# Editing a minibinder against a Rhizoctonia solani NodB homology domain-containing protein

Target sequence: MMRFSTSQIATLASALLGVAQASSALGSRTTPSVVTKCTEPNTVAITFDDGPYNWTMELVDLLDKYDAKGTFFVNGNNYGCIYSEENAKRLNYLVKHDHQIASHTWAHAHLPKLTGDELNSEFSKTNEAIRKITGRNPAFMRPPYGEYNDEVVEKAANNGQTVVIWDFDSEDSIGATAEQSKSHYDNILNQHPGHILTLNHETIQTTPQNVIPYALKKFKEKGYKMVTVAQCLGKEPYQTVTEPSTRDESWKC

Starting binder sequence: MDDGLTMEERAERARRRMREYGMDATYRPFLEAFLAAGDLRAIDELLSRAALKYEAEKARQAQ

Predicted complex (target, then binder):
């Protein structure tokens, strides 16, 4: 009766574990999904596109004042380079204060015009930067311009990400004044919806300085729970959480 | 972006798309301001929002 040695069993197990660990390091595919609405009752997801930028930390402090959590859909290379000292600091400030970071792609491209490696690069470069800077691998993305097709949703899913749209648009990025955006917030609140998934842009100065202070006051008065997108969906914000990387020469746009 | 169109041809294309989406009355003042400023990003944002409203209305009518 022959026995197999313990070393032969350990060798086979190590090879299988090595393959599994490589797959986990790249993240996992998720079910293709596009969400336009929250699911949790009495929630509002206050969200910001196009950052990090000049007012990111000011917005964090404002949200914290109202016991609110926000979601920041950030670009890799839009109004600035995500790897800059200033922008890396802004992302880590979001994490320190328990706000959600999500992807808004690398260069804010029209994703339906891209395919293959160009489309994949808009996802992978942004996800890599967020991981390096913060140790977080985001589970959510919002497409620039709100534009997606089946290939874009499939690429998001292959990156472990749900596509997030909105059911309320402040219109801040398309020419609304602060007063017009405030009026849009009044209109949605007068409908008394069970939940709200907002669109705002932190790069529009009147948004952090005029509109959001007004909206936060109104949401608090109406008794909404001001939560992250992940919270308003009953989901996890990140696929993985690891230690941040140390800055090196790869931190460039 | 360098598709060989003049700024006048780009402007006329943007105006045609806005009319096609049925948002000309609502968004026309913003479109003209962005065209005058040469703010191509804002024009793209505005046209994409108009397209989204158009597609949402089509979907609602199909129900």
């Amino acid at each position: 009766m022959m026995r197999f040695s313990t070393s032969q069993i350990a060798t086979l197990a190590s090879a299988l574990l090595g393959v599994a660990q490589a797959s986990s390091a790249l993240g996992s595919r998720t079910t293709p999904s596009v969400v336009t609405k929250c699911t949790e009752p009495n929630t509002v997801a206050i969200t910001f596109d196009d950052g990090p930028y000049n007012w990111t930390m000011e917005l964090v402090d404002l949200l914290d004042k109202y016991d609110a959590k926000g979601t920041f859909f950030v670009n890799g290379n839009n109004y600035g380079c995500i790897y800059s000292e200033e922008n890396a600091k802004r992302l880590n400030y979001l994490v320190k204060h328990d706000h959600q970071i999500a992807s808004h792609t690398w260069a804010h491209a029209h994703l339906p015009k891209l395919t293959g490696d160009e489309l994949n690069s808009e996802f992978s470069k942004t996800n890599e930067a967020i991981r390096k800077i913060t140790g977080r691998n985001p589970a959510f993305m919002r497409p620039p311009y709100g534009e997606y097709n089946d290939e874009v949703v499939e690429k998001a899913a292959n990156n472990g990400q749900t596509v997030v749209i909105w059911d309320f648009d402040s219109e801040d990025s398309i020419g609304a004044t602060a007063e017009q955006s405030k009026s849009h917030y009044d209109n949605i609140l007068n409908q008394h919806p069970g939940h709200i998934l907002t669109l705002n842009h932190e790069t529009i100065q009147t948004t952090p300085q005029n509109v959001i202070p007004y909206a936060l006051k109104k949401f608090k008065e109406k008794g909404y729970k001001m939560v992250t997108v992940a919270q308003c969906l009953g989901k996890e914000p990140y696929q993985t959480v690891t230690e941040p990387s140390t800055r090196d020469e790869s931190w460039k746009c | 972006m360098d598709d060989g169109l003049t700024m006048e041809e780009r402007a006329e294309r943007a105006r045609r798309r806005m009319r096609e989406y049925g948002m000309d009355a609502t968004y026309r003042p913003f479109l003209e301001a962005f065209l005058a400023a040469g703010d191509l990003r804002a024009i793209d944002e505005l046209l994409s929002r108009a397209a989204l409203k158009y597609e949402a209305e089509k979907a609602r009518q199909a129900q």

The site on the NodB homology domain-containing protein consisted mainly of loops. Helix 2 of the 63-residue binder lay against target E171, I174 and G175, while helix 3 met the rings of target H110 and Y145, acidic D169 and hydrophobic I174. All structures and effects on binding are a prediction model's estimates, presumably reasonable but not measured.

## 1. F30R and F34I

Editing helix 2 with F30R and F34I gave a variant that ranked better than the start, and both edits were kept. F30 had only rested against target G175. Arginine retained that contact, reached A176, formed a salt bridge with E171 and hydrogen-bonded to the I174 backbone. Since I34 lost most of the phenylalanine's packing on target I174, the new polar contacts seem the likelier source of the gain, though neither edit was tested alone.

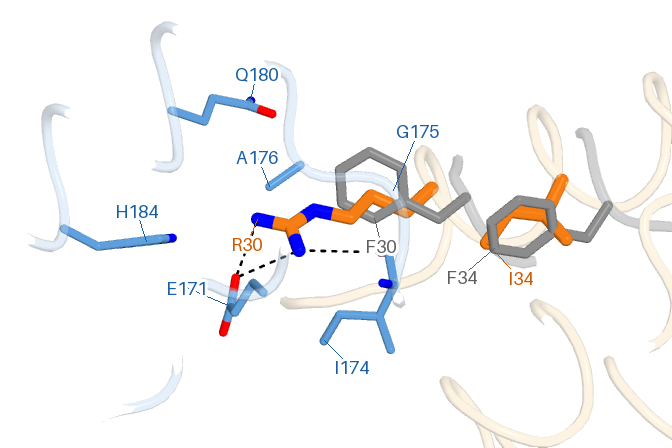
F30R and F34I, with old side chains gray, new ones orange, and target residues including E171 and I174 blue. These views use one predicted model apiece and draw its polar contacts as dashes; the description keeps to bonds found in a majority of the models.

## 2. R30L, A42S and E45V

With R30L, A42S and E45V, the binder was predicted to bind far worse. Leucine could not reproduce the salt bridge to target E171, and valine shortened a helix 3 side chain that had lain against target Y145. A42 had only grazed target S173. The model could not place this variant reliably, leaving the cause unresolved.

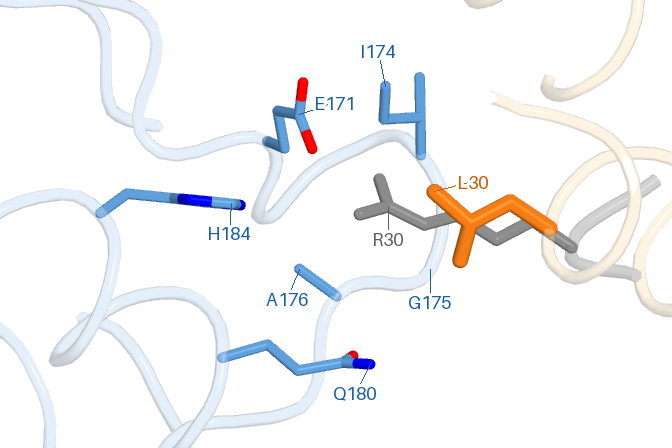
R30L beside target E171, I174 and G175.

## 3. R41S and E45Y

The helix 3 pair R41S and E45Y ranked far worse than the best design so far. R41 had hydrogen-bonded to target N78 and leaned on H108 and Y145, a span serine cannot cover. Tyrosine added bulk where E45 had met target Y145. Lost reach or crowding could be responsible, but no dependable pose emerged to distinguish them.

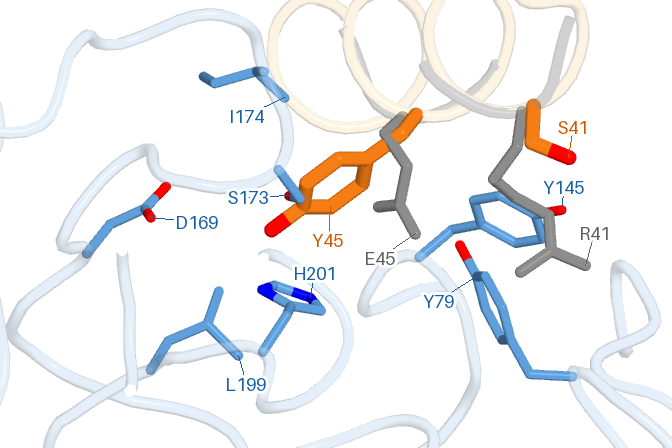
E45Y and R41S laid onto the earlier design's pose, near target Y79, Y145 and H201.

## 4. A11V, R30Y and L46F

Together, A11V, R30Y and L46F were expected to enhance affinity, and this variant became the best design so far. Y30 exchanged the salt bridge for hydrogen bonds to target E171 and H184, and packed across E171, I174, G175, A176 and Q180. A ring tipped with a hydroxyl plausibly suited this partly polar surface. F46 lay on target I174 as leucine had, and V11 in helix 1 made no lasting target contact. The edits' separate contributions remained unknown.

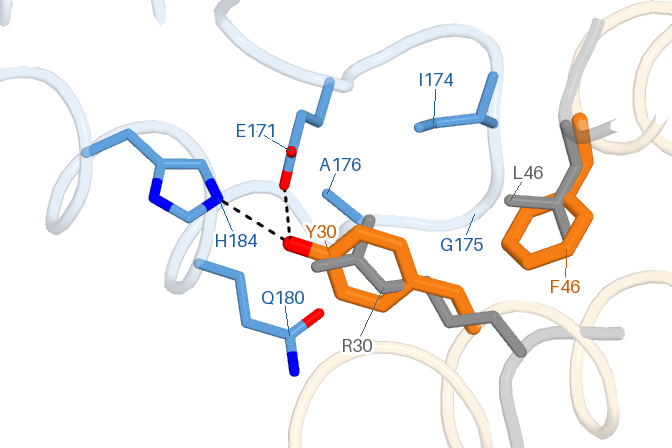
R30Y and L46F with target E171, I174 and H184.

## 5. M1S, F46L and S48D

The variant carrying M1S, F46L and S48D was far less likely to bind, by the model. D48 put a negative charge near target E147, and binder D44, a helical turn away, lost its hydrogen bonds to target H110 and Y145. Repulsion may therefore have disturbed this stretch of helix 3. The binder's N-terminus also lost contact with target K113, whereas L46 still reached target I174.

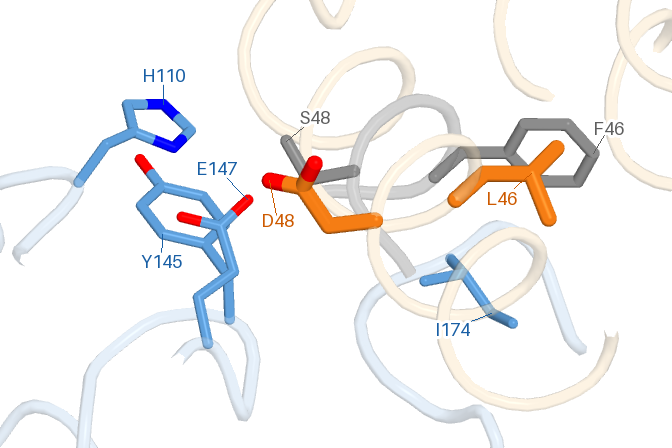
S48D and F46L near target Y145, E147 and I174.

## 6. S48N, R49F and L52V

Predicted binding fell sharply with S48N, R49F and L52V. R49 had made a salt bridge to target D169 and a hydrogen bond to S173, neither possible for a phenyl ring. S48 and L52 had rested on target Y145 and G146, respectively. The variant's placement was too uncertain to show what replaced these contacts.

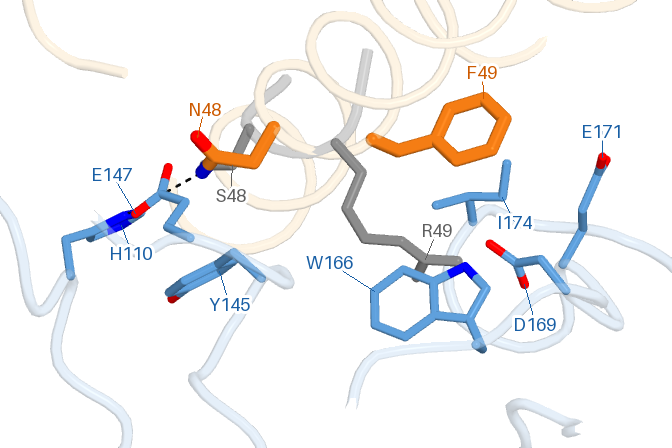
R49F and S48N with target Y145, E147 and D169.

## 7. E45I and R49I

Introducing E45I and R49I made the design rank far worse. I49 still lay against target Y145 and I174 but lacked the polar links to D169 and S173. I45 kept only target Y145, and binder K53 also lost its salt bridge to target D169. Hydrophobic contact apparently could not substitute for the polar network here.

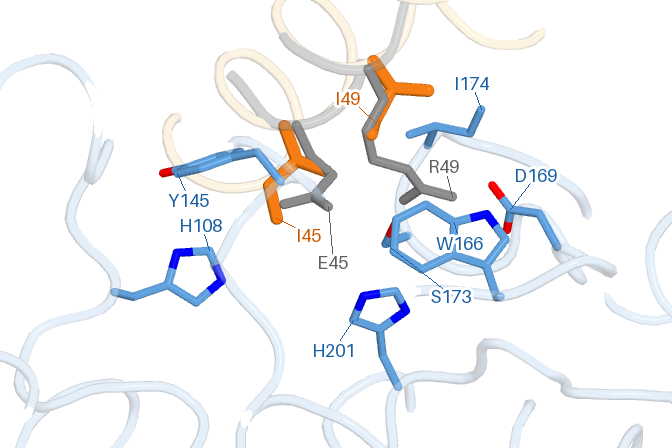
R49I and E45I beside target Y145, D169 and S173.

## 8. M1W, R49S and L52D

M1W, R49S and L52D were expected to reduce affinity greatly. Tryptophan spread over target P112, K113 and E147, but S49 merely brushed target I174, and D52 lost the leucine's contact with target G146. Binder Y30 also let go of target E171 and A176. Broader packing at the terminus seemingly did not offset losses along the helices.

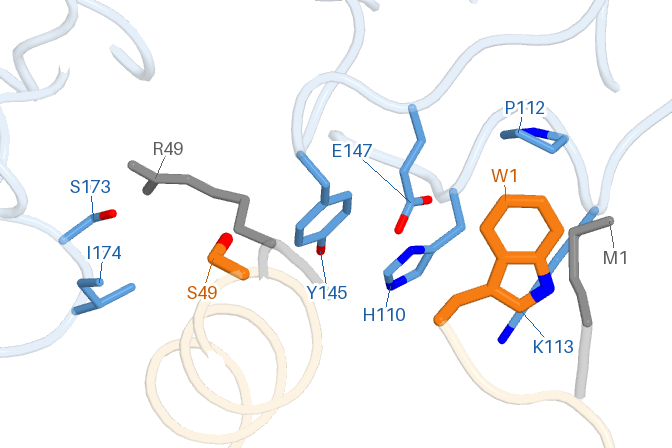
R49S and M1W with target P112, K113 and I174.

## 9. M1E and I34L

The combination of M1E and I34L ranked worse. M1 had touched target K113 and I34 target I174, and neither replacement held a steady contact. Glutamate thus formed no lasting salt bridge with that lysine, despite its complementary charge. Either loss of packing might have contributed.

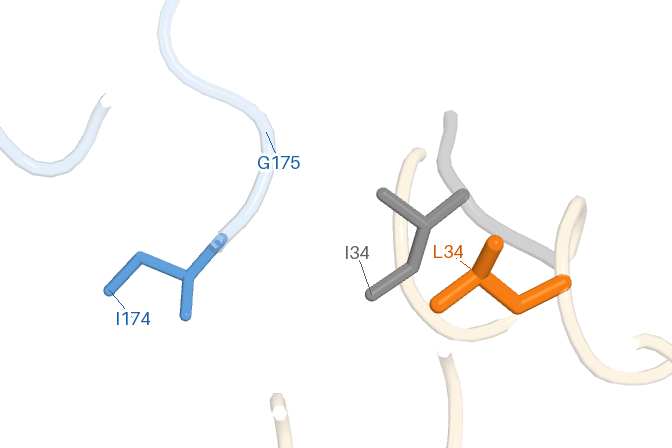
I34L beside target I174 and G175.

## 10. Y27E, D44L and R49E

By the model, Y27E, D44L and R49E made binding far less likely. Acidic side chains now stood where Y27 had hydrogen-bonded to target E171 and R49 had paired with target D169. Leucine, meanwhile, could not make the hydrogen bonds from D44 to target H110 and Y145. Charge repulsion is a reasonable inference, although the model settled on no clear pose.

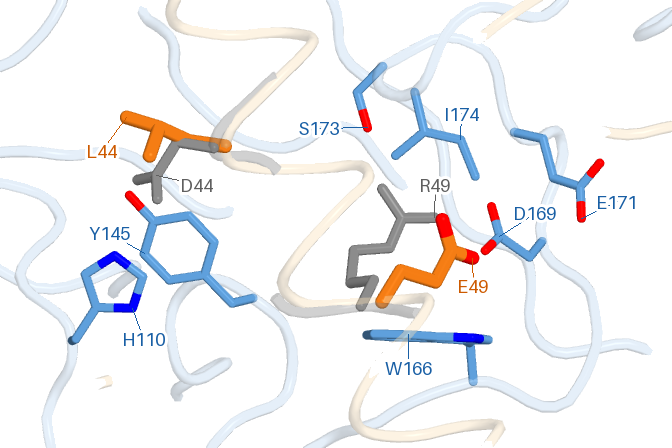
R49E and D44L laid onto the earlier design's pose, near target H110, Y145 and D169.

## 11. M1L and L52A

A variant with M1L and L52A was predicted to bind worse. L1 touched target P112 and E147 as well as K113, but the short A52 no longer reached target G146. Binder Y30 again lost target E171 and A176. As in variant 8, extra terminal contact accompanied losses elsewhere that may have mattered more.

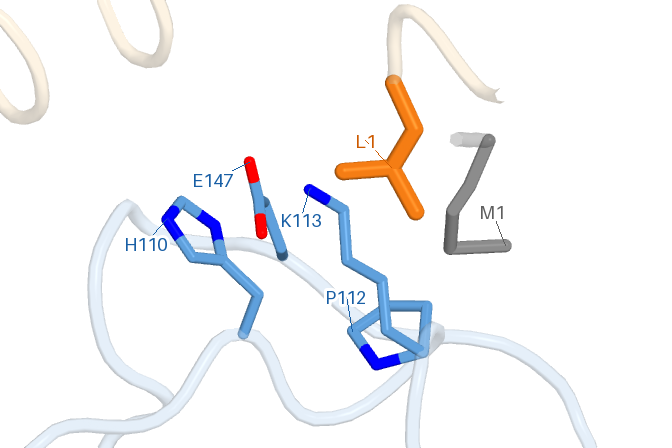
M1L near target P112, K113 and E147, with the old binder laid onto the new pose.

## 12. M1F, D44S and R49V

The edits M1F, D44S and R49V were expected to reduce affinity. S44 lost the hydrogen bonds to target H110 and Y145, V49 retained only packing on target I174, and F1 scarcely met target H110 and K113. Removing polar attachments at separate points on helix 3 probably contributed.

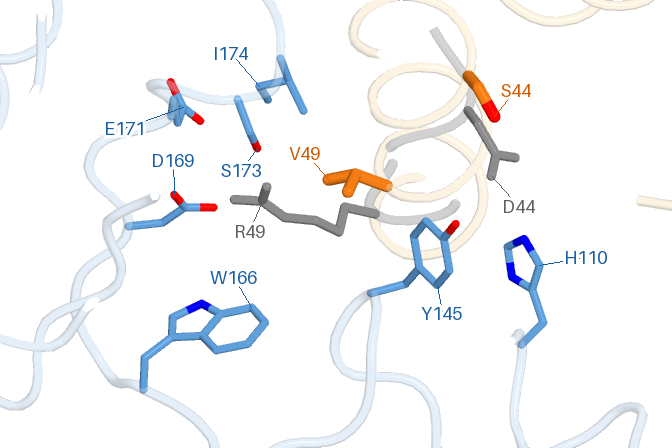
R49V and D44S with target H110, Y145 and D169.

## 13. Y27H, Y30L and I34V

After Y27H, Y30L and I34V, the design ranked about the same, and the edits were not kept. H27 preserved the hydrogen bond to target E171, and V34 still touched target I174. L30 retained only target A176, while binder R49 gained packing on target W166. The hydrogen bonds of Y30 thus appeared dispensable in this combination.

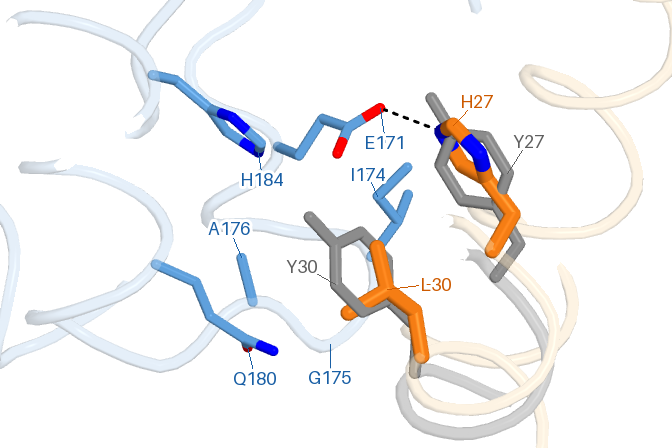
Y30L and Y27H near target E171, A176 and H184.

## 14. Y30R, K53Y and Q61R

With Y30R, K53Y and Q61R, the binder was predicted to bind better, replacing variant 4 as the best design so far. R30 restored its salt bridge to target E171. Y53 traded the lysine's salt bridges to target D169 and E171 for hydrogen bonds and packing with W166 and D169, and binder L52 also settled against target W166. Position 61 remained off the interface. The edits may have been complementary, with arginine taking over the charge pairing as tyrosine engaged the tryptophan.

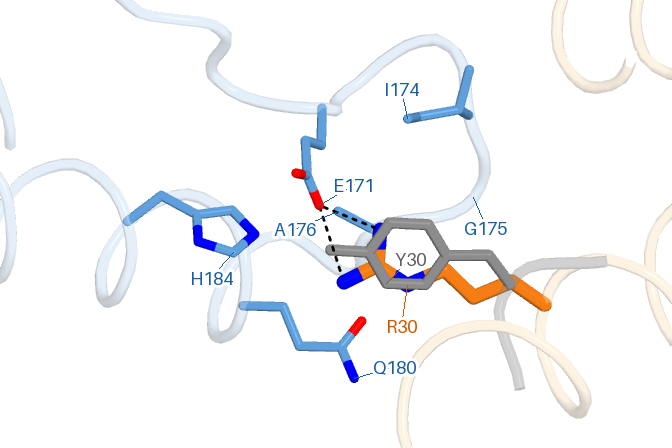
Y30R beside target E171, G175 and A176.

## 15. E45W and R49V

Against that design, E45W with R49V ranked worse. Tryptophan reached target D50 and H201, but both edited positions lost their hydrogen bonds to target S173, and valine could not pair with D169. Binder Y53 also lost its packing on target W166. The larger nonpolar surface seemed a poor exchange.

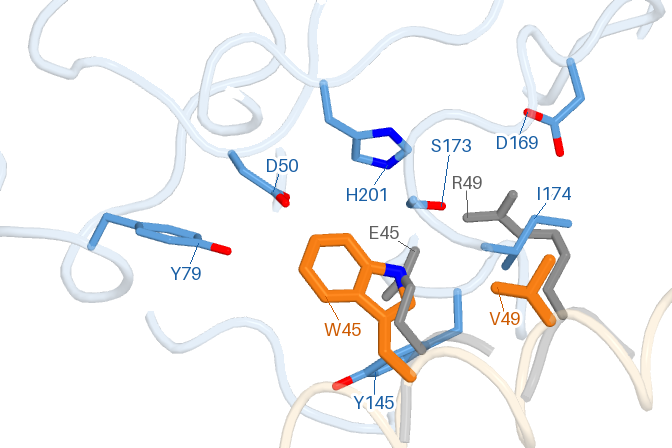
E45W and R49V among target D50, D169, S173 and H201.

## 16. E45L, S48A and R49K

E45L, S48A and R49K left the variant less likely to bind, by the model. Lysine preserved the salt bridge to target D169 and the hydrogen bond to S173, and A48 still met target Y145. L45 kept its packing but lost its own hydrogen bond to target S173. With so much retained, the contacts did not clearly explain the decline.

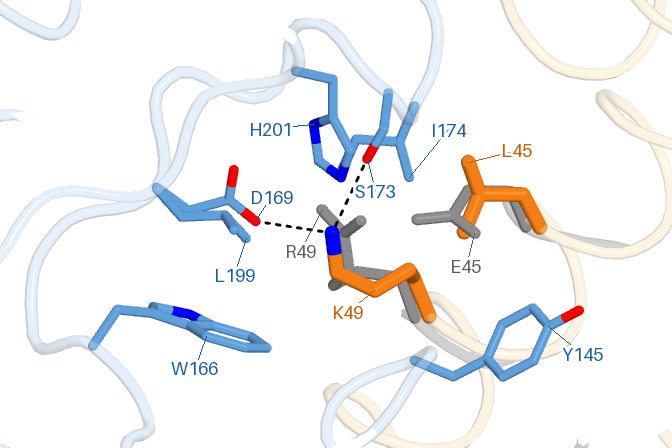
R49K and E45L with target Y145, D169 and S173.

## 17. R30K and S48L

A large drop in predicted affinity followed R30K and S48L. K30 kept the arginine's contacts and added a hydrogen bond to target H184. L48 extended to target H110 and E147, while binder D44 lost its hydrogen bond to target Y145. Crowding at position 48 is possible, but the contacts did not account for the size of the drop.

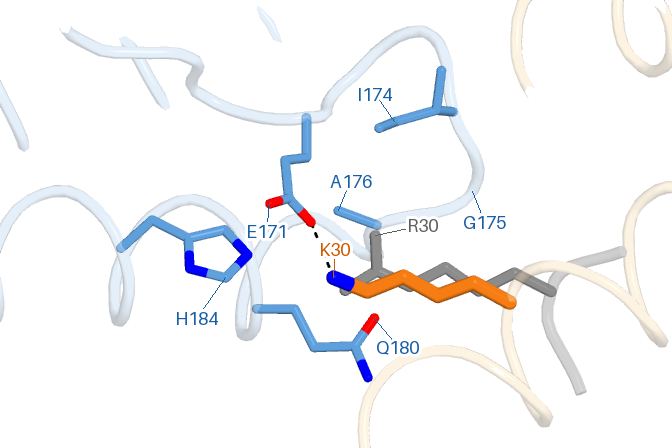
R30K near target E171, G175 and H184.

## 18. R30D, I34F and F46Y

The variant combining R30D, I34F and F46Y ranked worse. Reversing the charge at position 30 removed the salt bridge to target E171, while F34 packed against target I174 and G175. D30 and Y46 hydrogen-bonded to the backbone of the target's own M1 and M2, respectively. Chain ends are often mobile, so those contacts may have offered little compensation.

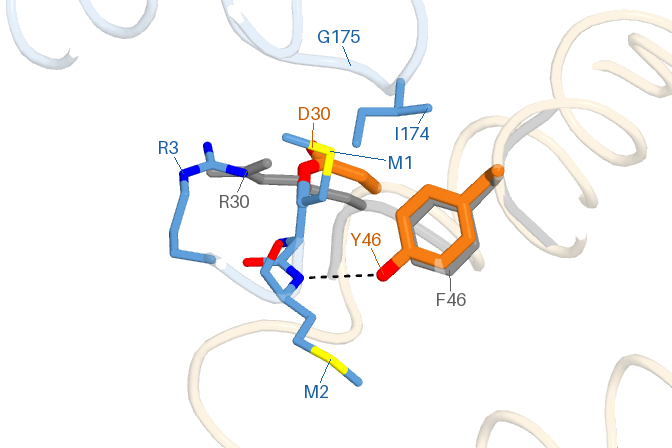
R30D and F46Y near target M1, M2 and I174, with the old binder laid onto the new pose.

## The resulting design and what the target favors

Variant 14 was the best overall and ranked far better than the start, from which it differed by A11V, F30R, F34I, L46F, K53Y and Q61R.

Final sequence: MDDGLTMEERVERARRRMREYGMDATYRPRLEAILAAGDLRAIDEFLSRAALYYEAEKARRAQ

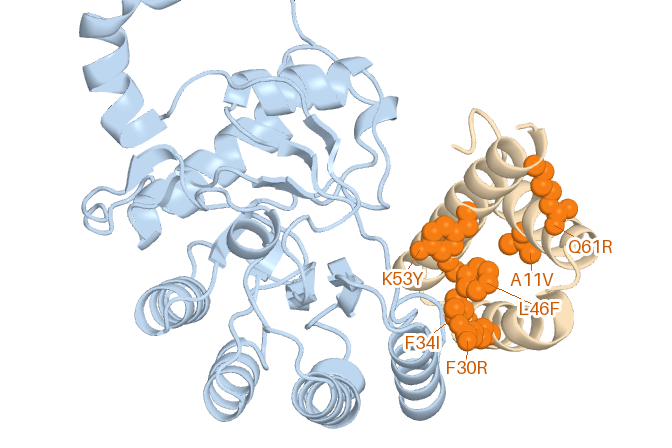
The final complex, with the target pale blue, the binder pale orange and side chains that differ from the start as orange spheres.

In this confidently predicted interface, helix 3 carried most of the contacts. The predictions favor arginine at binder position 49 for target D169 and S173, glutamate at 45 for S173, aspartate at 44 for H110 and Y145, and arginine at 41 for N78. They also favor a small serine at 48 against target Y145, leucine at 52 and tyrosine at 53 against W166, and phenylalanine at 46 on I174. On helix 2, they favor a hydrogen-bonding ring at 27 and arginine or tyrosine at 30 facing target E171, although leucine at 30 was tolerated in one combination.

The predictions argue against adding acidic residues opposite target E147, D169 or E171, enlarging binder position 48, and trading the polar contacts of helix 3 for hydrophobic ones. No variant replacing the binder's M1 ranked better. Because every variant combined edits, these preferences for individual positions remain inferences.